Binder design against an archaeal RNA 2',3'-cyclic phosphodiesterase

The surface that this binder covers is built from beta strands and neighbouring loops, and it mixes aromatic and aliphatic side chains with polar and charged ones. It belongs to an RNA 2',3'-cyclic phosphodiesterase from Archaea, and the binder is a helical miniprotein of 70 residues. All structures and binding effects described here are computed, not measured.

Target sequence: MADFRGFIAVDIDCFQSILEFMENLKRVPARLKIVEPENIHLTLKFLGNTGEEMLSEIEEIMKEAVKDISPFTMNVENVGVFPSESYIKIIWIGTENKRELISIADRLNEMLQSLGYKREKREFSPHITVARVKRTIDKKILLSLLEEYKGKHFGELKVDSIKLKKSVLTPSGAIYSTLKEVKLG

Starting binder: QSEEQKEKNFKRMQQLLKELKEVMQGDLNVDPEVQAMYDAIYEKVQNREITYEEFLDEMDDLLDAIFEFQ

Folding the sequences together gives this model.
């Protein structure tokens, strides 16, 4: 297998409440690229370009990153944007029970440097991307919708594994596939 | 476009660049290519060599580069 774009993530169930939010986003008069429901995830570490020869070593680091972390519940709640309401590029759903996520992400960030993967310098901010904004002409409607979702509880998810995934861009959008799965606990 | 509208657009572009730098300072400083994109947009604005529509397109390209992996 040739080089690919890889990332380590928790897959997120697309609750009916999330589907409803995504459907409401589709009605906003803005150029949005809505993430496909089957593709929503919480990224723990982006690897960038990587190769098949690295899979076993990455998997061993993933095992080490979670070895003393039991399965846990994360609350999927709230909405936000990156980088700011002045420049809306990413629309995301948040989480509150994030201690374990932060621990795993920090360990991955530190340990994967030994394989040549660049350390992320920004503080880890757990989030679930649901849309990317290409260009916002009038963001008042978008911001009003986001205000309706402030504090919204979408659901709870039991996190019992992390996955190494690859991303392949196609004319019909990105296709993600799981290359490795490591169970917690 | 009136002279008044051109001046409003110029000030708006300057404000948006300032706000982006304040929010994304860490990302701009670490990636020389992203910093170069920001600097190029900034210079075009200061020299009045860019329309507001062209500015928005270049800002979108910059944000795409910053958030490629988010």

Each round makes a swap in the reference, meaning the best design so far. The first reference is the starting binder, which has no reliable modelled position on the target.

Does D27Y, which replaces a helix 1 aspartate whose contacts are unknown, outperform the reference at binding? No, the two are predicted to perform alike. The tyrosine variant cannot be placed with confidence either, so there are no contacts to interpret, and the binder keeps Asp27.

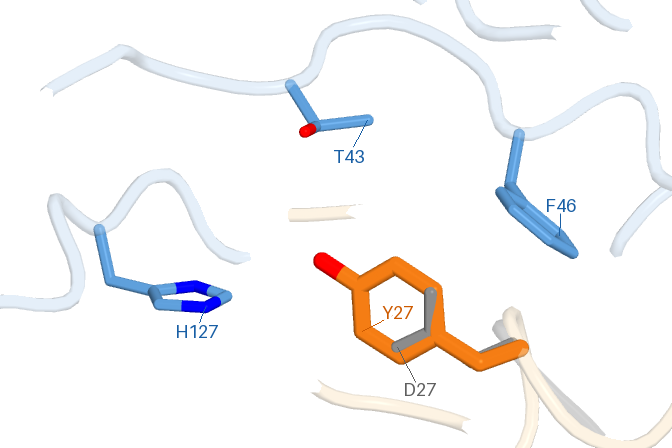
D27Y, with the old binder overlaid on the new pose, showing the old side chain in gray, the new one in orange and target Thr43, Phe46 and His127 in blue. The close-ups each come from a single predicted structure, whose polar contacts are dashed; some don't hold up in repeat predictions, and the text doesn't count them.

Assume L63F is introduced in helix 3, where the leucine has no assignable partners. Is binding predicted to drop? No, it is predicted to rise, and this variant becomes the reference. The binder now takes a definite position, with its Phe63 against target Pro83, Tyr87 and Lys89. A broad, flat ring probably fits between the proline, the tyrosine and the lysine's hydrocarbon stem better than leucine does.

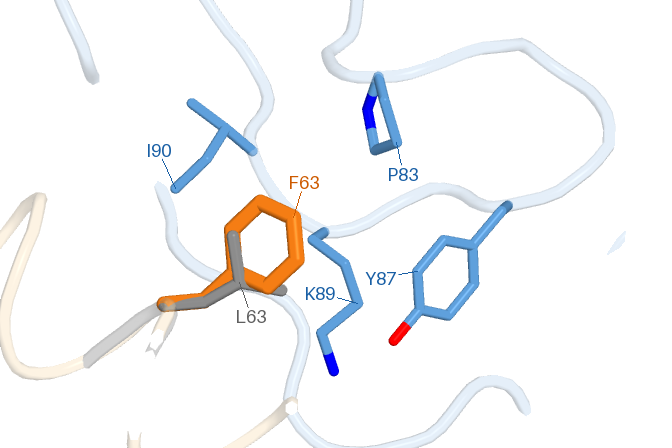
L63F beside target Pro83, Tyr87, Lys89 and Ile90, with the old binder overlaid on the new pose.

Is the F63P variant, which gives up the ring resting on target Pro83, Tyr87 and Lys89, a stronger binder? No, it is predicted to be weaker, so Phe63 stays in the binder. The variant's placement is uncertain. Proline offers less surface and lacks the backbone NH that a helix uses for hydrogen bonding, and either could contribute.

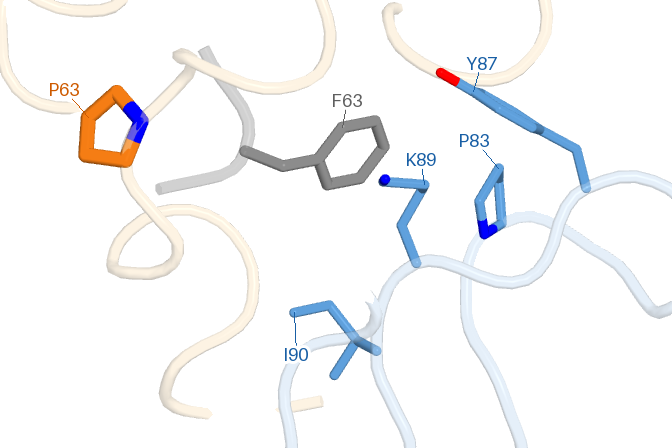
F63P laid onto the earlier design's pose, with target Pro83, Tyr87, Lys89 and Ile90.

Could Q25Y, at a helix 1 glutamine that only grazes target Arg122, weaken the interaction? That is unlikely: computed binding stays similar, and the reference is unchanged. The tyrosine lies against target Phe46 and Arg122, while a backbone hydrogen bond between binder Gln70 and target His41 disappears. The gain and the loss may cancel.

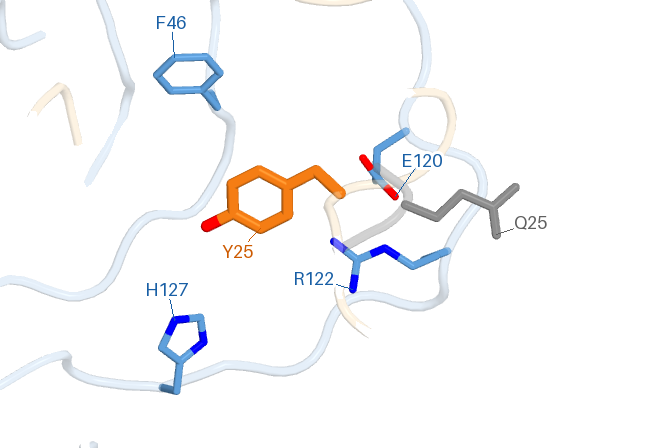
Q25Y with target Phe46, Glu120, Arg122 and His127.

Does L16F, which enlarges the helix 1 leucine lying against target Tyr87, outperform the reference? No, it is predicted to underperform by a wide margin and is set aside. No dependable binding position remains. The space beside the tyrosine may suit leucine's branched shape while leaving too little room for a rigid ring.

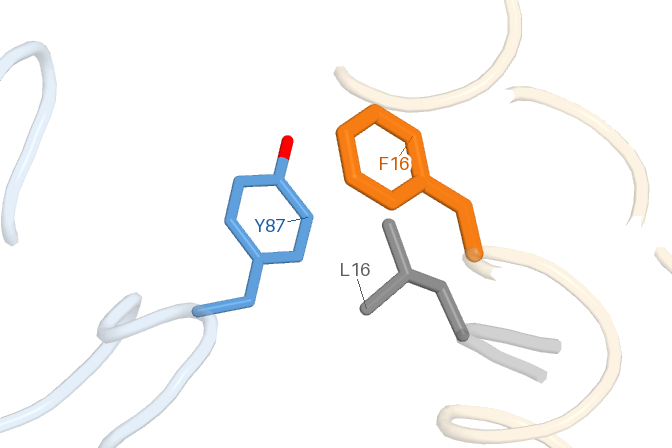
L16F next to target Tyr87.

Assume D64R replaces the helix 3 aspartate that forms salt bridges with target Arg132 and Lys134. Is binding predicted to drop? Yes, it is, and the binder keeps Asp64. The variant cannot be reliably positioned. The likely cause is the charge reversal, which turns attraction to two positive side chains into repulsion.

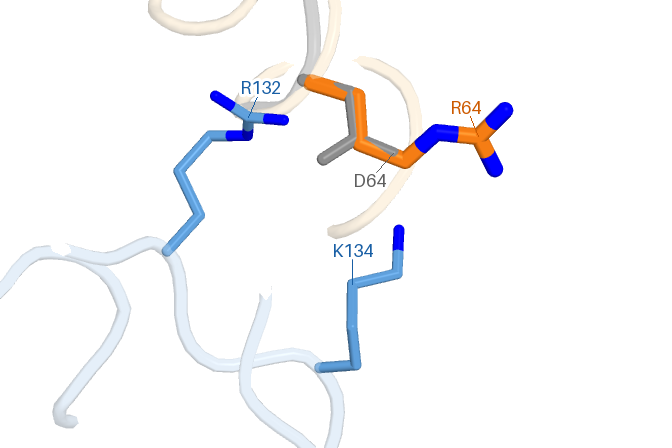
D64R laid onto the earlier design's pose, with target Arg132 and Lys134.

Does G26V, at a glycine near the end of helix 1 that brushes target Arg122, make a stronger binder? No, the prediction is a weaker one, and the swap is dropped. The valine finds no lasting partner, and the binder shifts. Its Asp31 leaves target Phe46, and its Glu68 and Gln70 lose backbone hydrogen bonds with target Ser167 and His41, respectively. A local change in backbone shape may thus disturb contacts far along the chain.

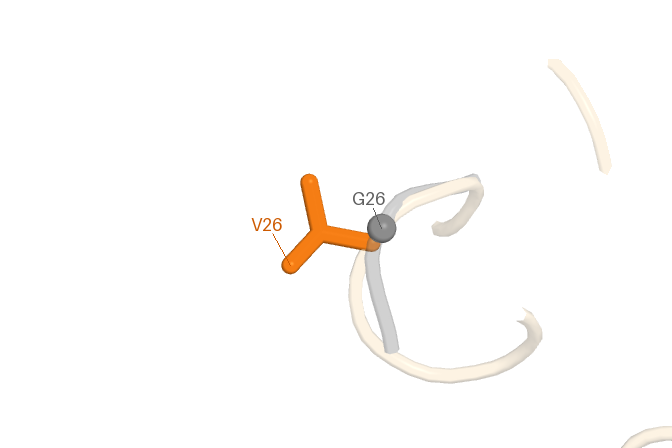
G26V, with the old binder overlaid on the new pose and no target residue near enough to be drawn.

Could G26S, which puts a smaller, polar side chain at that same light contact with target Arg122, weaken the interaction? Yes, it is expected to weaken it greatly, so binder Gly26 remains. No trustworthy placement emerges. Since both serine and valine fall short, bulk alone is a poor explanation, and the chain may need glycine's backbone freedom as it approaches the loop.

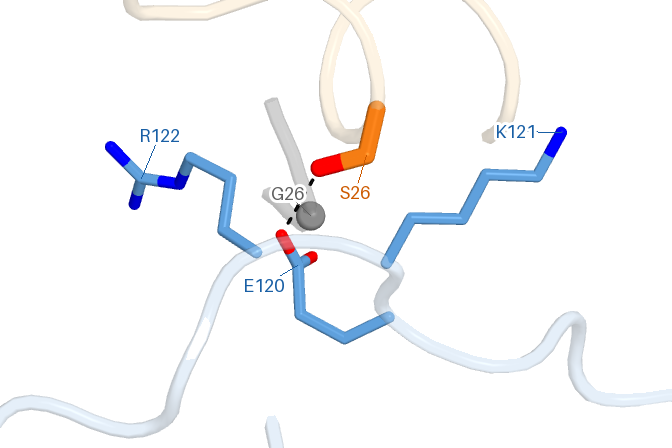
G26S with target Glu120, Lys121 and Arg122.

Does F67A, which removes a helix 3 ring that leans on target Ile90, outperform the reference? Yes, it is predicted to, and it is carried forward alongside L63F. The alanine still reaches target Ile90 and also meets Arg132. Next door, binder Glu68 gains packing and a salt bridge with target Arg5, and trades its backbone hydrogen bond to target Ser167 for a side-chain one. Binder Phe69 loses touch with target Leu169, and binder Gln70 loses its backbone bond to target His41. The smaller residue plausibly lets this end of the helix settle more favorably.

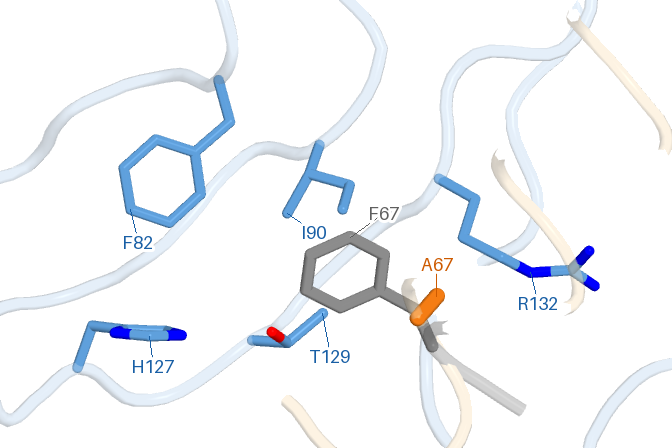
F67A with target Phe82, Ile90, His127, Thr129 and Arg132.

Assume D31H is made in the loop after helix 1, where the aspartate sits against target Phe46. Is binding predicted to drop? Yes, and sharply, so the reference stands. The histidine touches target Phe46 and Gly48, and binder Gln70 regains its backbone bond to target His41. However, binder Glu68 loses its packing and hydrogen bond with target Ser167, along with its backbone bond to target Tyr176. Accommodating a ring in the loop may unseat the end of helix 3.

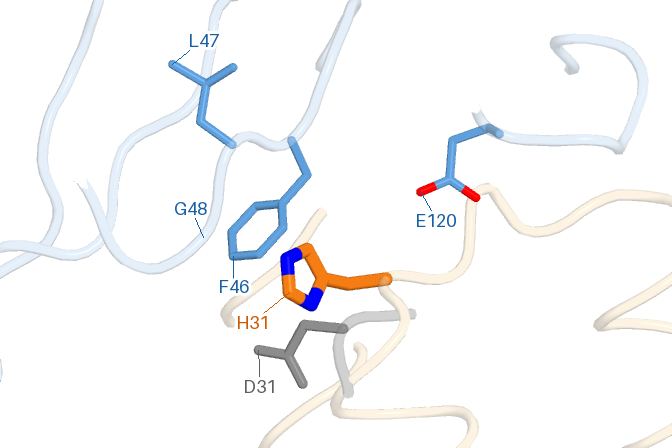
D31H with target Phe46, Leu47, Gly48 and Glu120.

Is the F63E variant, which replaces the ring now nestled among target Pro83, Tyr87, Lys89 and Ile90, a stronger binder? No, it is computed to be far weaker and is not kept. Its position on the target becomes uncertain. Despite the nearby lysine, this patch is largely nonpolar, and burying a carboxylate there probably costs more than a charge pair could repay.

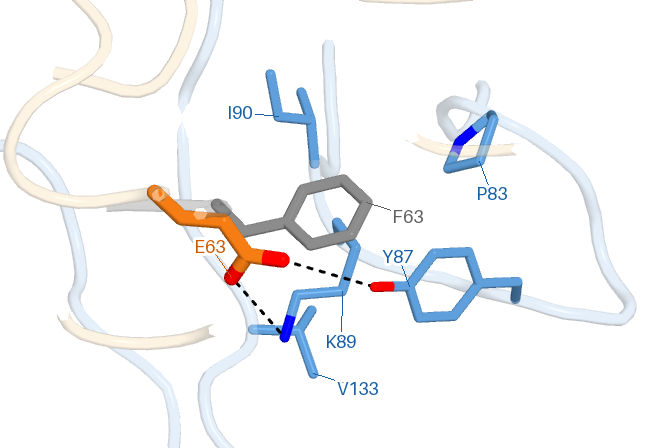
F63E with target Pro83, Tyr87, Lys89, Ile90 and Val133.

Could D31S, which shortens and neutralizes the loop residue touching target Phe46, weaken the interaction? That is unlikely: it is predicted to strengthen it greatly, and it joins the reference. The serine keeps the contact with target Phe46, which binder Pro32 now shares. Binder Phe69 gains contact with target Ser167, while binder Gln70 stops resting on target His127. A small, uncharged polar group may let the loop lie more comfortably against the aromatic ring.

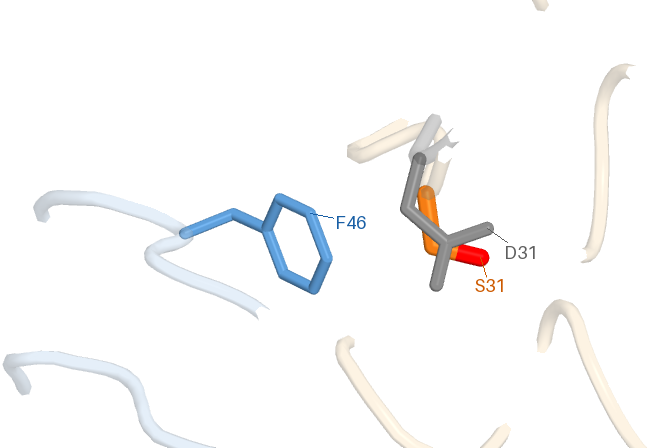
D31S beside target Phe46.

Does S31V, which exchanges that serine on target Phe46 for a branched, nonpolar residue, outperform the reference? No, in the prediction it underperforms badly, and the binder retains Ser31. Valine still meets target Phe46, and new links appear: binder Arg12 to the backbone of target Ser86, binder Asp60 to target Lys89, and the backbone of binder Gln70 to target Thr43. Yet binder Pro32 leaves target Phe46, and binder Glu68 loses its hydrogen bond and packing with target Ser167. As with histidine, a side chain bulkier than serine may reshape the loop, and the missing hydroxyl could also matter.

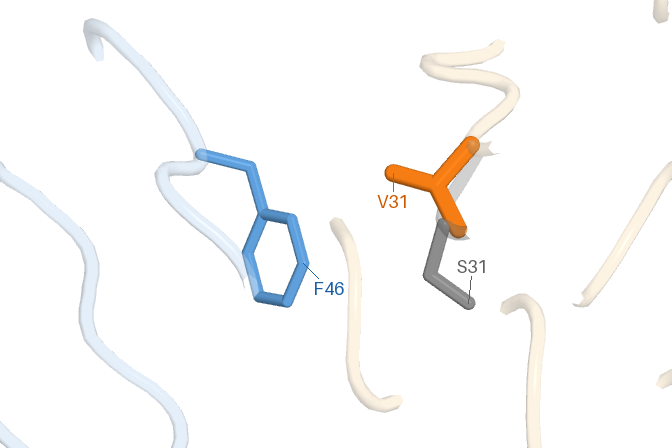
S31V beside target Phe46.

Assume F63K is introduced where the ring now contacts target Pro83, Tyr87, Lys89, Ile90 and Arg132. Is binding predicted to drop? Yes, steeply, and the swap is discarded. The variant has no convincing placement. Lysine probably sacrifices aromatic packing while bringing positive charge close to target Lys89 and Arg132. Together with the glutamate result, this suggests that the patch suits neither charge.

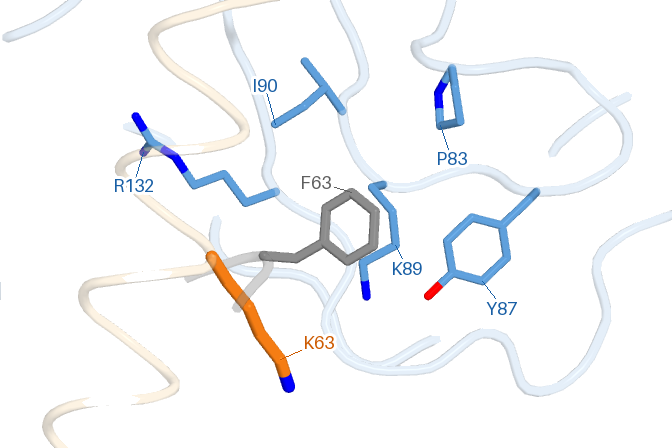
F63K with target Pro83, Tyr87, Lys89, Ile90 and Arg132.

Is the L20T variant, changed at a helix 1 leucine that just skims target Pro83, a stronger binder? Yes, it is predicted to be stronger, and it becomes the reference. The threonine makes only glancing contact with target Pro83 and Tyr87. Elsewhere, binder Arg12 gains a hydrogen bond to the backbone of target Ser86, and binder Pro32 leaves target Phe46. Binder Asp60 gives up its salt bridge and backbone bond with target Arg132 for a salt bridge with target Lys89. The smaller residue may let the helices resettle, but several of these changes also accompany S31V, so the contacts alone do not explain the gain.

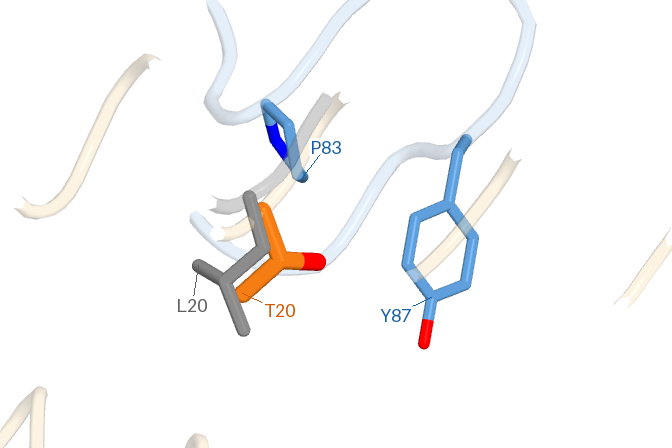
L20T with target Pro83 and Tyr87.

The best design overall is L20T+D31S+L63F+F67A. It is predicted to bind far better than the start, and its interface is modelled with confidence.

Final binder: QSEEQKEKNFKRMQQLLKETKEVMQGDLNVSPEVQAMYDAIYEKVQNREITYEEFLDEMDDLFDAIAEFQ

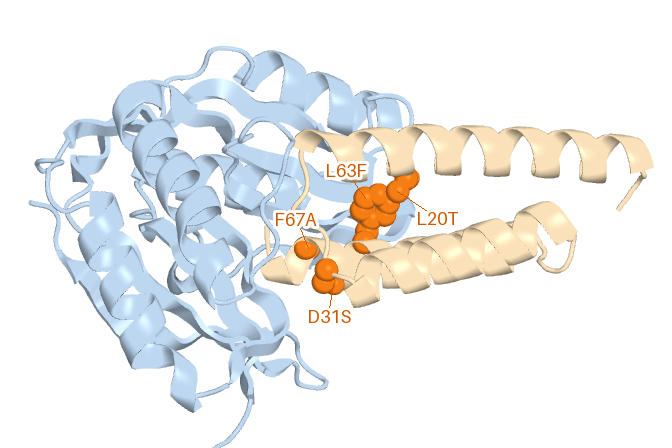
The whole final complex, with the target in pale blue, the binder in pale orange and the side chains changed by L20T+D31S+L63F+F67A as orange spheres.

What, then, does this target want from a binder? The predictions favor phenylalanine at binder position 63, set among target Pro83, Tyr87, Lys89 and Ile90, with leucine at binder position 16 also against that tyrosine. They favor acidic residues along helix 3, where binder Asp64 pairs with target Arg132 and Lys134. In the model, binder Glu53 and Asp57 also pair with target Arg135, binder Asp60 with target Lys89, and binder Glu68 with target Arg5, although no swap tests those positions.

Elsewhere in the binder, the predictions favor small side chains: serine at 31 against target Phe46, glycine at 26, alanine at 67 and threonine at 20. Tyrosine at 25 or 27 brings no computed benefit in the designs where it is tried. The predictions argue against proline or a charge at 63, arginine at 64, phenylalanine at 16, serine or valine at 26, and histidine or valine at 31.